# Side-chain swaps in a nanobody against a DUF2513 protein

The target was a DUF2513 domain-containing protein, and the sequence used may cover just one domain of it. The site was a mostly helical surface that mixed acidic and hydrophobic side chains, with loops alongside.

Target sequence: MKRDMKLVFDVLVFIESTVTDCGPARIEILQELCTKRGVWDNSEAEDALVEEIMYQLHLLETGGLVVKTEMEPVGDQPDDIFYQLTWSGHDQLDSMRKVHSFT

Starting nanobody (VHH): QVQLQESGGGLVQAGGSLRLSCAASGFTDRTAYMGWYRQAPGKEREFVAWISYSGRTSYADSVKGRFTISRDNAKNTVYLQMNSLKPEDTAVYYCARTTLDDGRLYKYWGQGTQVTVSS

Backbone model:
Amino acid sequence: MKRDMKLVFDVLVFIESTVTDCGPARIEILQELCTKRGVWDNSEAEDALVEEIMYQLHLLETGGLVVKTEMEPVGDQPDDIFYQLTWSGHDQLDSMRKVHSFT
Amino acid sequence: QVQLQESGGGLVQAGGSLRLSCAASGFTDRTAYMGWYRQAPGKEREFVAWISYSGRTSYADSVKGRFTISRDNAKNTVYLQMNSLKPEDTAVYYCARTTLDDGRLYKYWGQGTQVTVSS
């Protein structure tokens, strides 16, 4: 699997848009991006896209662009992993937006 | 056994309002993401709205400002308040519950409820 800058951009935008103490849950990121790309119902395409997004989240974490928070499940939350942008994560997203607006 | 039961659909005039409900039963407390999709005749099913357990929401652009999703965690029920309805909102509305297990997304669908908006 490779770094996919289109997926990275979508992930960073979604994390930025989330107004919570810990950022969005991993499952929220996965479902949002799969929904917007029209993948449904546990298909092979959905499974492949989920794997690709999780790979991008890993790279973003190891690259210092996001912070992962692991929390004990609360109520009916099925995923105890949350993501927030770091300062560098915001810088990267801002930089990507400047390039996007020139094209 | 996972069961989702939609209610509140019906016939309404353009400009009117409806409130859909989705009661979830037979689930554990591990629901993180519930929402609504819709499917008009001859079209693909499309996203309408999502809500997390903590109350985070997301909406399709076509319904922003008109539809509001909400959740009653004590009743394990999700609501969709639909205001300023248009004929274009006519569709079967499906409740969905999404879980992440072992790196895979699993979706549980309700049977759907018909919404018809007349001009």
């Amino acid at each position: 699997m490779k770094r996919d800058m289109k997926l990275v951009f979508d992930v960073l935008v979604f994390i930025e848009s989330t107004v919570t103490d810990c950022g969005p849950a991993r499952i929220e990121i996965l479902q949002e991006l799969c929904t917007k790309r029209g993948v449904w119902d546990n298909s092979e395409a959905e499974d492949a896209l989920v794997e690709e997004i999780m790979y991008q989240l890993h790279l973003l974490e190891t690259g210092g662009l996001v912070v992962k928070t692991e929390m004990e499940p609360v109520g009916d939350q099925p995923d105890d992993i949350f993501y927030q942008l770091t300062w560098s994560g915001h810088d990267q997203l801002d930089s990507m937006r400047k390039v996007h607006s020139f094209t | 056994q996972v069961q989702l039961q939609e209610s509140g659909g019906g016939l309404v005039q353009a400009g009117g309002s409806l409130r859909l409900s989705c009661a979830a039963s037979g689930f554990t407390d591990r629901t993180a993401y519930m929402g609504w999709y819709r499917q008009a005749p001859g079209k693909e099913r499309e996203f309408v709205a999502w809500i997390s357990y903590s109350g985070r929401t997301s909406y399709a652009d076509s319904v922003k400002g008109r539809f509001t999703i909400s959740r009653d965690n004590a009743k394990n029920t999700v609501y969709l308040q639909m205001n300023s309805l248009k004929p274009e909102d006519t569709a079967v509305y499906y409740c969905a519950r999404t879980t992440l297990d072992d790196g895979r997304l699993y979706k549980y669908w309700g049977q759907g409820t018909q919404v018809t908006v007349s001009s």

Every structure and binding outcome here was predicted by computation, and none was measured in an experiment. Residues are numbered sequentially along each chain, not by an antibody scheme.

In the starting model, binder Y33, W50 and T98 gathered around target Q31, while binder L100 and L105 lay against target I27 and L30. The nanobody's framework joined in, with Y37 and W109 touching target W40. Each step made one swap in the parent, meaning the best design up to that point.

## CDR3 and CDR2 along the target's helices

Step 1 was T98H, which greatly weakened the predicted association relative to the parent. In CDR3, T98 had rested against target Q31 and hydrogen-bonded to it. With histidine, the nanobody could not be placed reliably. A bulky ring may not fit where the small hydroxyl side chain did, and threonine stayed.

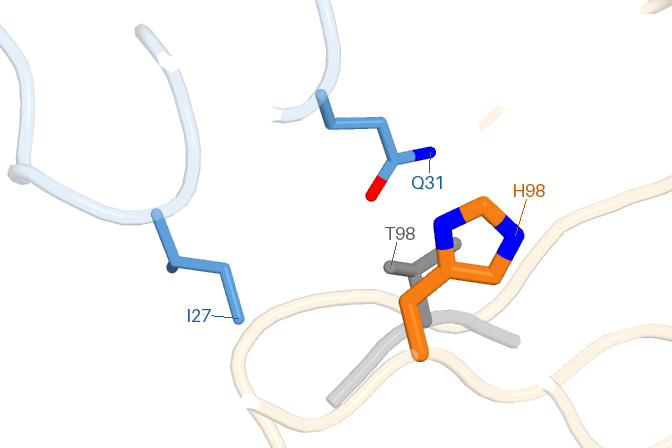
T98H near target I27 and Q31, with the old side chain in gray, the new one in orange and target residues in blue. These views use one predicted model apiece and draw its polar contacts as dashes; only those that persist from model to model count as bonds in the text.

In step 2, the calculations indicated that S54Y favored complex formation. This CDR2 serine had made no consistent contact, whereas tyrosine reached target A25, E28 and F82. The surface covered by the ring probably outweighed the losses elsewhere: binder T98's packing against target Q31 and binder K107's salt bridge to target E46. S54Y was carried forward.

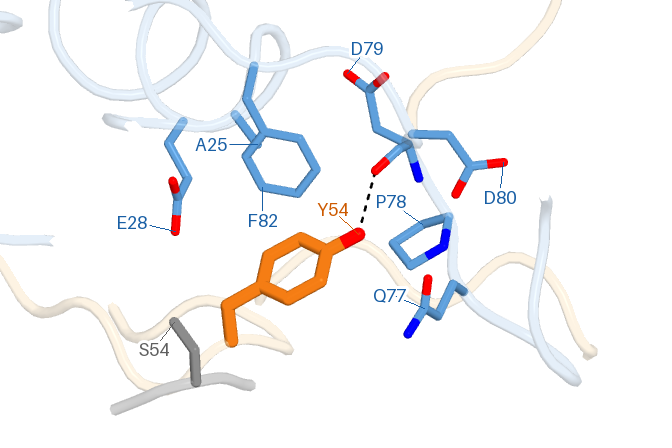
S54Y with target A25, E28, F82 and the stretch from Q77 to D80.

Following L105I in step 3, the nanobody was expected to bind far less tightly. The CDR3 leucine had nestled among target I27, L30, E46 and V50, and its isomer gave no dependable binding arrangement. Isoleucine is similarly greasy but branches closer to the backbone, so shape seemed to matter here. The parent kept leucine.

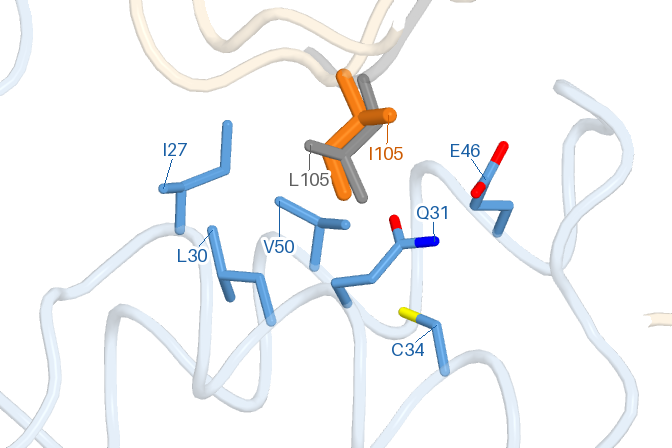
L105I among target I27, L30, E46 and V50.

In step 4, predicted binding by the S52K variant trailed that of the parent. In CDR2, S52 had both touched and hydrogen-bonded to target E28. Lysine kept the touch but lost the bond, and formed no salt bridge despite its charge. CDR3 picked up contacts, while binder Y54 lost target A25. A short hydroxyl apparently suited this spot better, so serine remained.

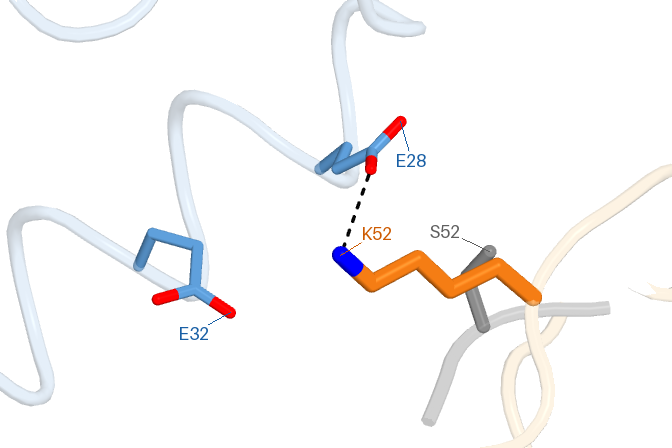
S52K beside target E28 and E32.

Step 5, R104E, left the computed association essentially unaltered. The CDR3 arginine had leaned on target D47 and formed a salt bridge with it, while glutamate found no lasting partner. Binder K107 regained its salt bridge to target E46, which may have compensated. The swap was not kept.

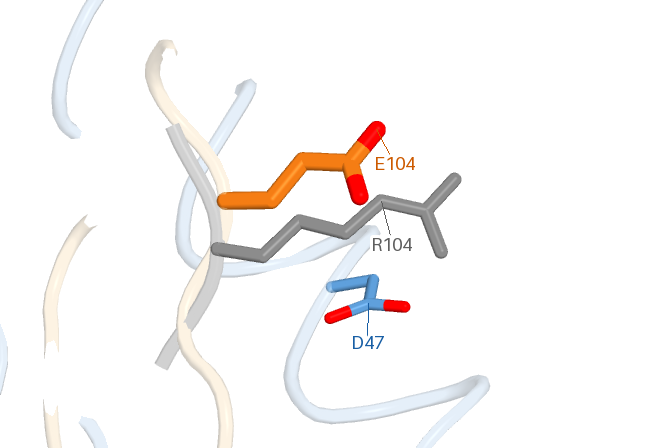
R104E next to target D47.

For step 6, the calculations showed G103M strongly disfavoring complex formation. This CDR3 glycine had only grazed target V50, and the variant had no trustworthy placement, so contacts explained little. Glycine allows backbone angles that other residues resist, and the loop may have needed that freedom or lacked room for a side chain. Glycine stayed.

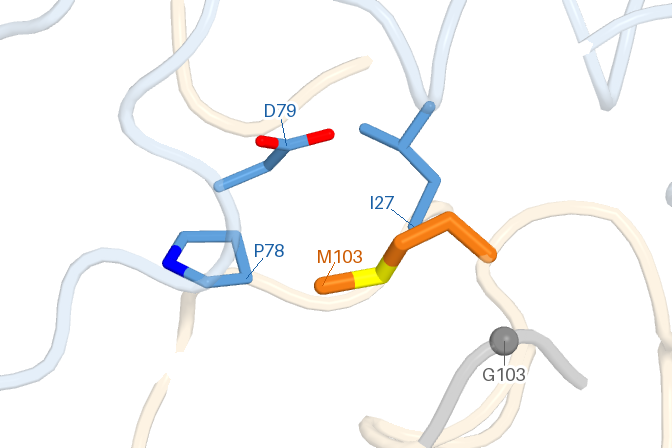
G103M, with the variant overlaid on the parent's pose, near target I27, P78 and D79.

## Contacts across the three CDRs

With R56S in step 7, the nanobody was predicted to bind about as tightly as the parent. In CDR2, R56 had lain against target F14 and E28 and hydrogen-bonded to target T18. Serine instead made a hydrogen bond to target E28, and binder Y54 lost contact with target A25. The even trade suggested that arginine was dispensable, but the parent was unchanged.

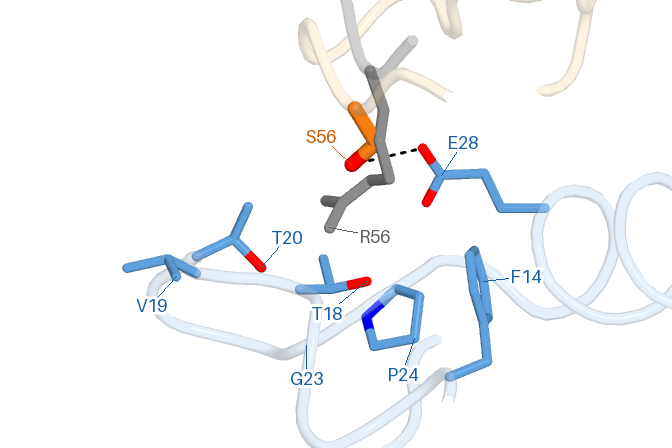
R56S with target F14, T18, T20, P24 and E28.

In step 8, modelled binding by the D29S variant resembled the parent's. Aspartate and serine alike merely brushed target Q77 from CDR1, so there was probably little to gain or lose by removing the charge. The swap was not adopted.

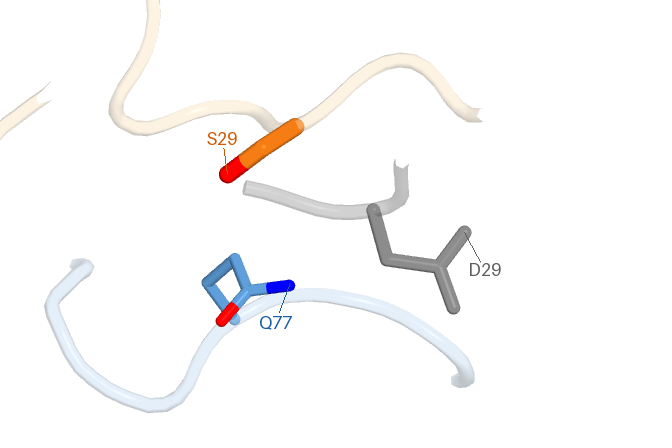
D29S beside target Q77, with the parent overlaid on the variant's pose.

Step 9, L105S, sharply weakened the predicted association. Leucine's contacts with target I27, L30, E46 and V50 gave way to a complex that could not be modelled with confidence. Serine was presumably too small and polar to cover this largely hydrophobic patch, and leucine was retained.

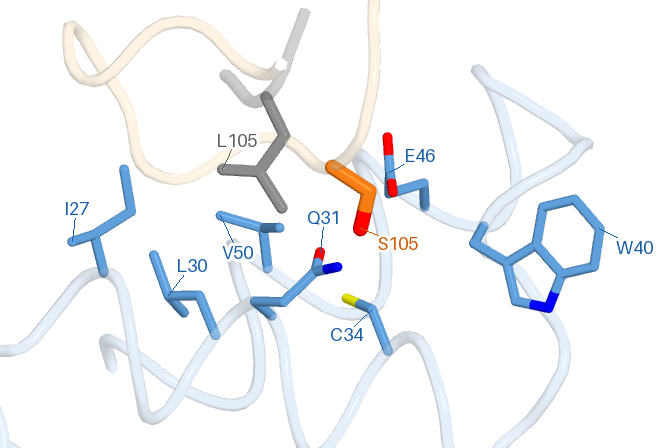
L105S, with the variant overlaid on the parent's pose, among target I27, L30, E46 and V50.

In step 10, R56I favored complex formation according to the calculations. Isoleucine gave up arginine's contact with target F14 and its hydrogen bond to target T18, and settled against target T18, T20, P24 and E28. Since serine had only matched arginine, the gain plausibly came from compact nonpolar packing more than from losing the charge. R56I joined S54Y in the parent.

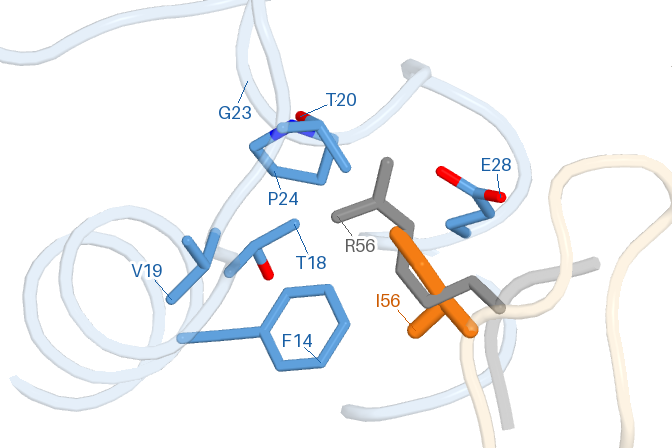
R56I with target F14, T18, T20, P24 and E28.

## CDR2 and CDR3 opposite acidic residues

Step 11 repeated S52K on this new parent, and the nanobody was expected to bind much less tightly. Lysine again touched target E28 without serine's hydrogen bond, this time forming a salt bridge with target D80. Binder L100 gained target R26, but binder D29 lost target P78, binder W50 stopped packing against target E32, and binder Y59 lost its backbone hydrogen bond to target K36. Accommodating lysine seemed to cost more than the ion pair returned, so it was dropped.

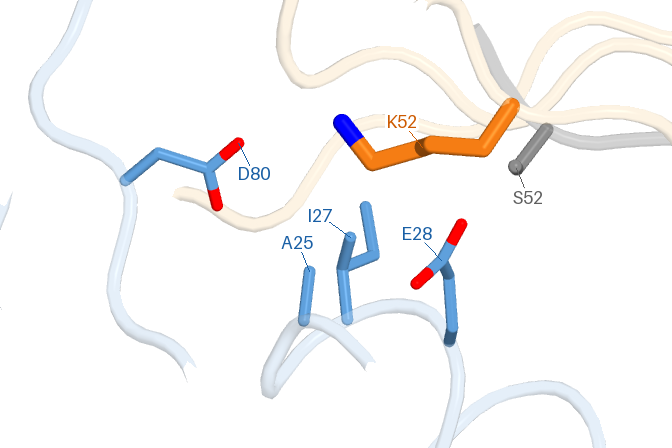
S52K with target A25, I27, E28 and D80.

In step 12, computed binding by the S52R variant fell behind the parent's. Arginine replaced serine's hydrogen bond to target E28 with a salt bridge, touched target F14 and hydrogen-bonded to target T18. However, the nanobody shifted on the target. Some contacts formed, but binder Y33 left target I27 and binder Y37 lost its hydrogen bond to target Q31. As with lysine, a long side chain appeared to disturb the wider fit, and S52 stayed.

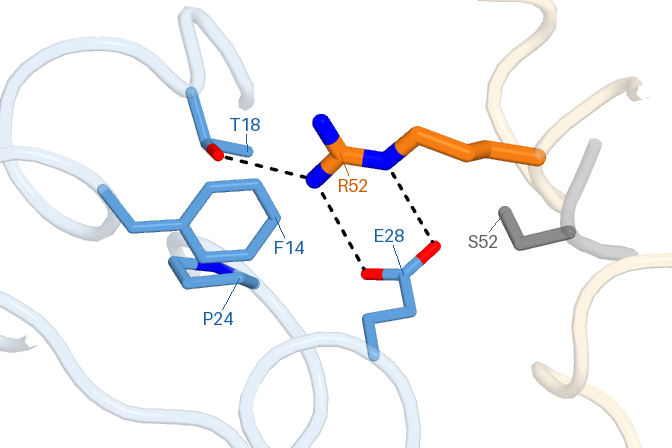
S52R with target F14, T18, P24 and E28.

Step 13, R104A, weakened the modelled association. Alanine lost the salt bridge and barely reached target D47. Binder Y53 and Y54 met target P78 in place of binder D29, while binder Y33's packing and Y37's hydrogen bond at target Q31 disappeared. The missing salt bridge was an incomplete explanation, because glutamate had been tolerated here in an earlier parent, so the changes around target Q31 may have mattered. Arginine remained.

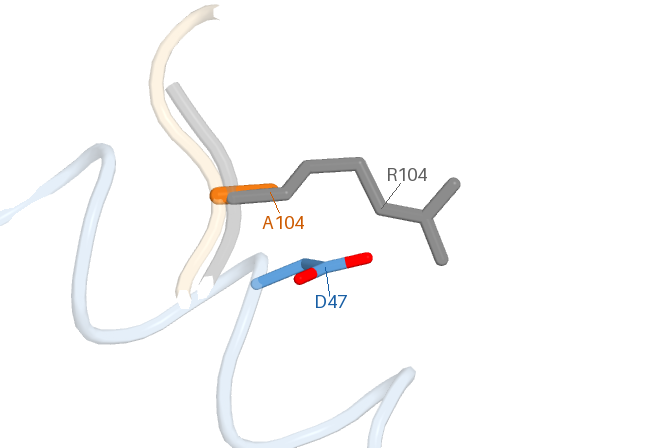
R104A next to target D47.

## CDR1 and the surrounding packing contacts

In step 14, the calculations indicated that T31N was neutral toward complex formation. In CDR1, threonine had sat against target P78, whereas asparagine skimmed target I27, P78, D79 and D80. The glancing contacts were apparently worth about as much as the firmer one, and the parent kept threonine.

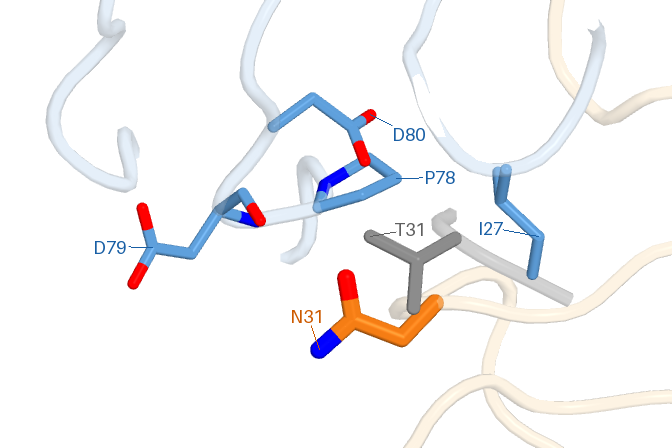
T31N near target I27, P78, D79 and D80.

After L105N in step 15, the nanobody was predicted to bind less tightly. Asparagine touched and hydrogen-bonded to target E46 but gave up leucine's contacts with target L30 and V50. Binder D29 and Y59 also lost their links to target P78 and K36, respectively. A polar bond seemed a poor substitute for hydrophobic packing, and the swap was discarded.

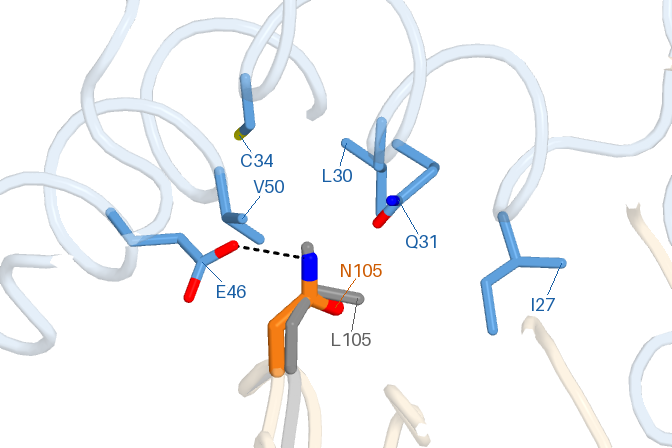
L105N among target I27, L30, E46 and V50.

In step 16, the Y54M variant trailed the parent in predicted binding. The CDR2 tyrosine had rested on target F82, while methionine held no stable contact, and binder D29 lost target P78. Neither serine nor flexible methionine had engaged the target from here, which pointed to a benefit from a broad, rigid ring. Tyrosine stayed.

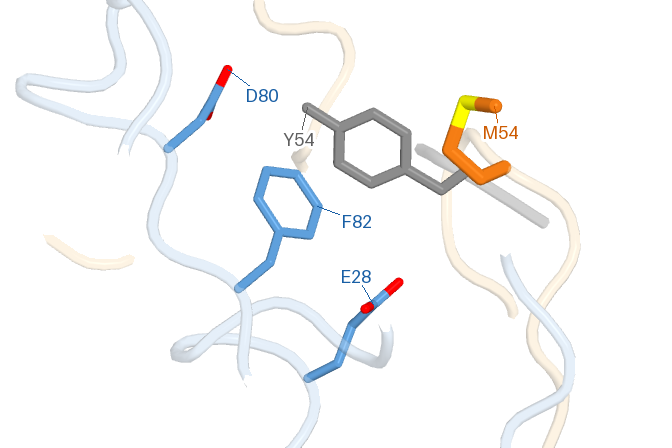
Y54M with target E28, D80 and F82.

Step 17, Y33I, greatly strengthened the predicted association relative to the parent. The CDR1 tyrosine had contacted target I27 and Q31, with a hydrogen bond to the latter. Isoleucine gave up that bond but fitted against target I27, E28 and Q31, while binder I56 lost target P24. A compact, branched side chain may have seated better against the helix, although the modest contact changes did not fully explain so large a gain. Y33I was kept.

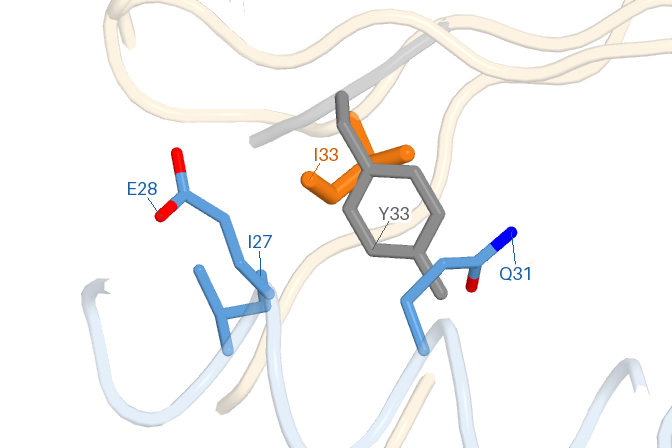
Y33I against target I27, E28 and Q31.

## The interface as a whole

The best design overall combined Y33I, S54Y and R56I. Its predicted binding far surpassed that of the start, and its interface was modelled with confidence.

Final nanobody: QVQLQESGGGLVQAGGSLRLSCAASGFTDRTAIMGWYRQAPGKEREFVAWISYYGITSYADSVKGRFTISRDNAKNTVYLQMNSLKPEDTAVYYCARTTLDDGRLYKYWGQGTQVTVSS

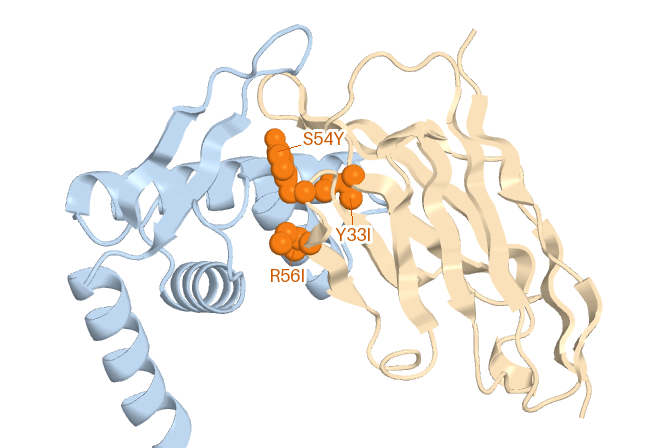
The whole final complex, with the target in pale blue, the binder in pale orange and the Y33I, S54Y and R56I side chains as orange spheres.

The predictions favored close packing around the target helix bearing I27, E28 and Q31. On the binder, that meant compact hydrophobic side chains at 33 and 56, an aromatic ring at 54 against target F82, and a small serine at 52 to hydrogen-bond with target E28. In CDR3 they favored keeping T98, G103 and L105, whose fit against target L30, E46 and V50 was not matched by isoleucine, serine or asparagine. Binder W50 against target F14, E28, Q31 and E32, binder L100 against target I27 and L30, and framework Y37, R45 and W109 around target W40 also supported the modelled interface, though none was varied.

Binder positions 29 and 31 tolerated the polar swaps tried, and 104 accepted glutamate in one parent but fared worse with alanine in another. The predictions argued against histidine at 98, methionine at 54 or 103, and long cationic side chains at 52, even when those formed salt bridges with this acidic target.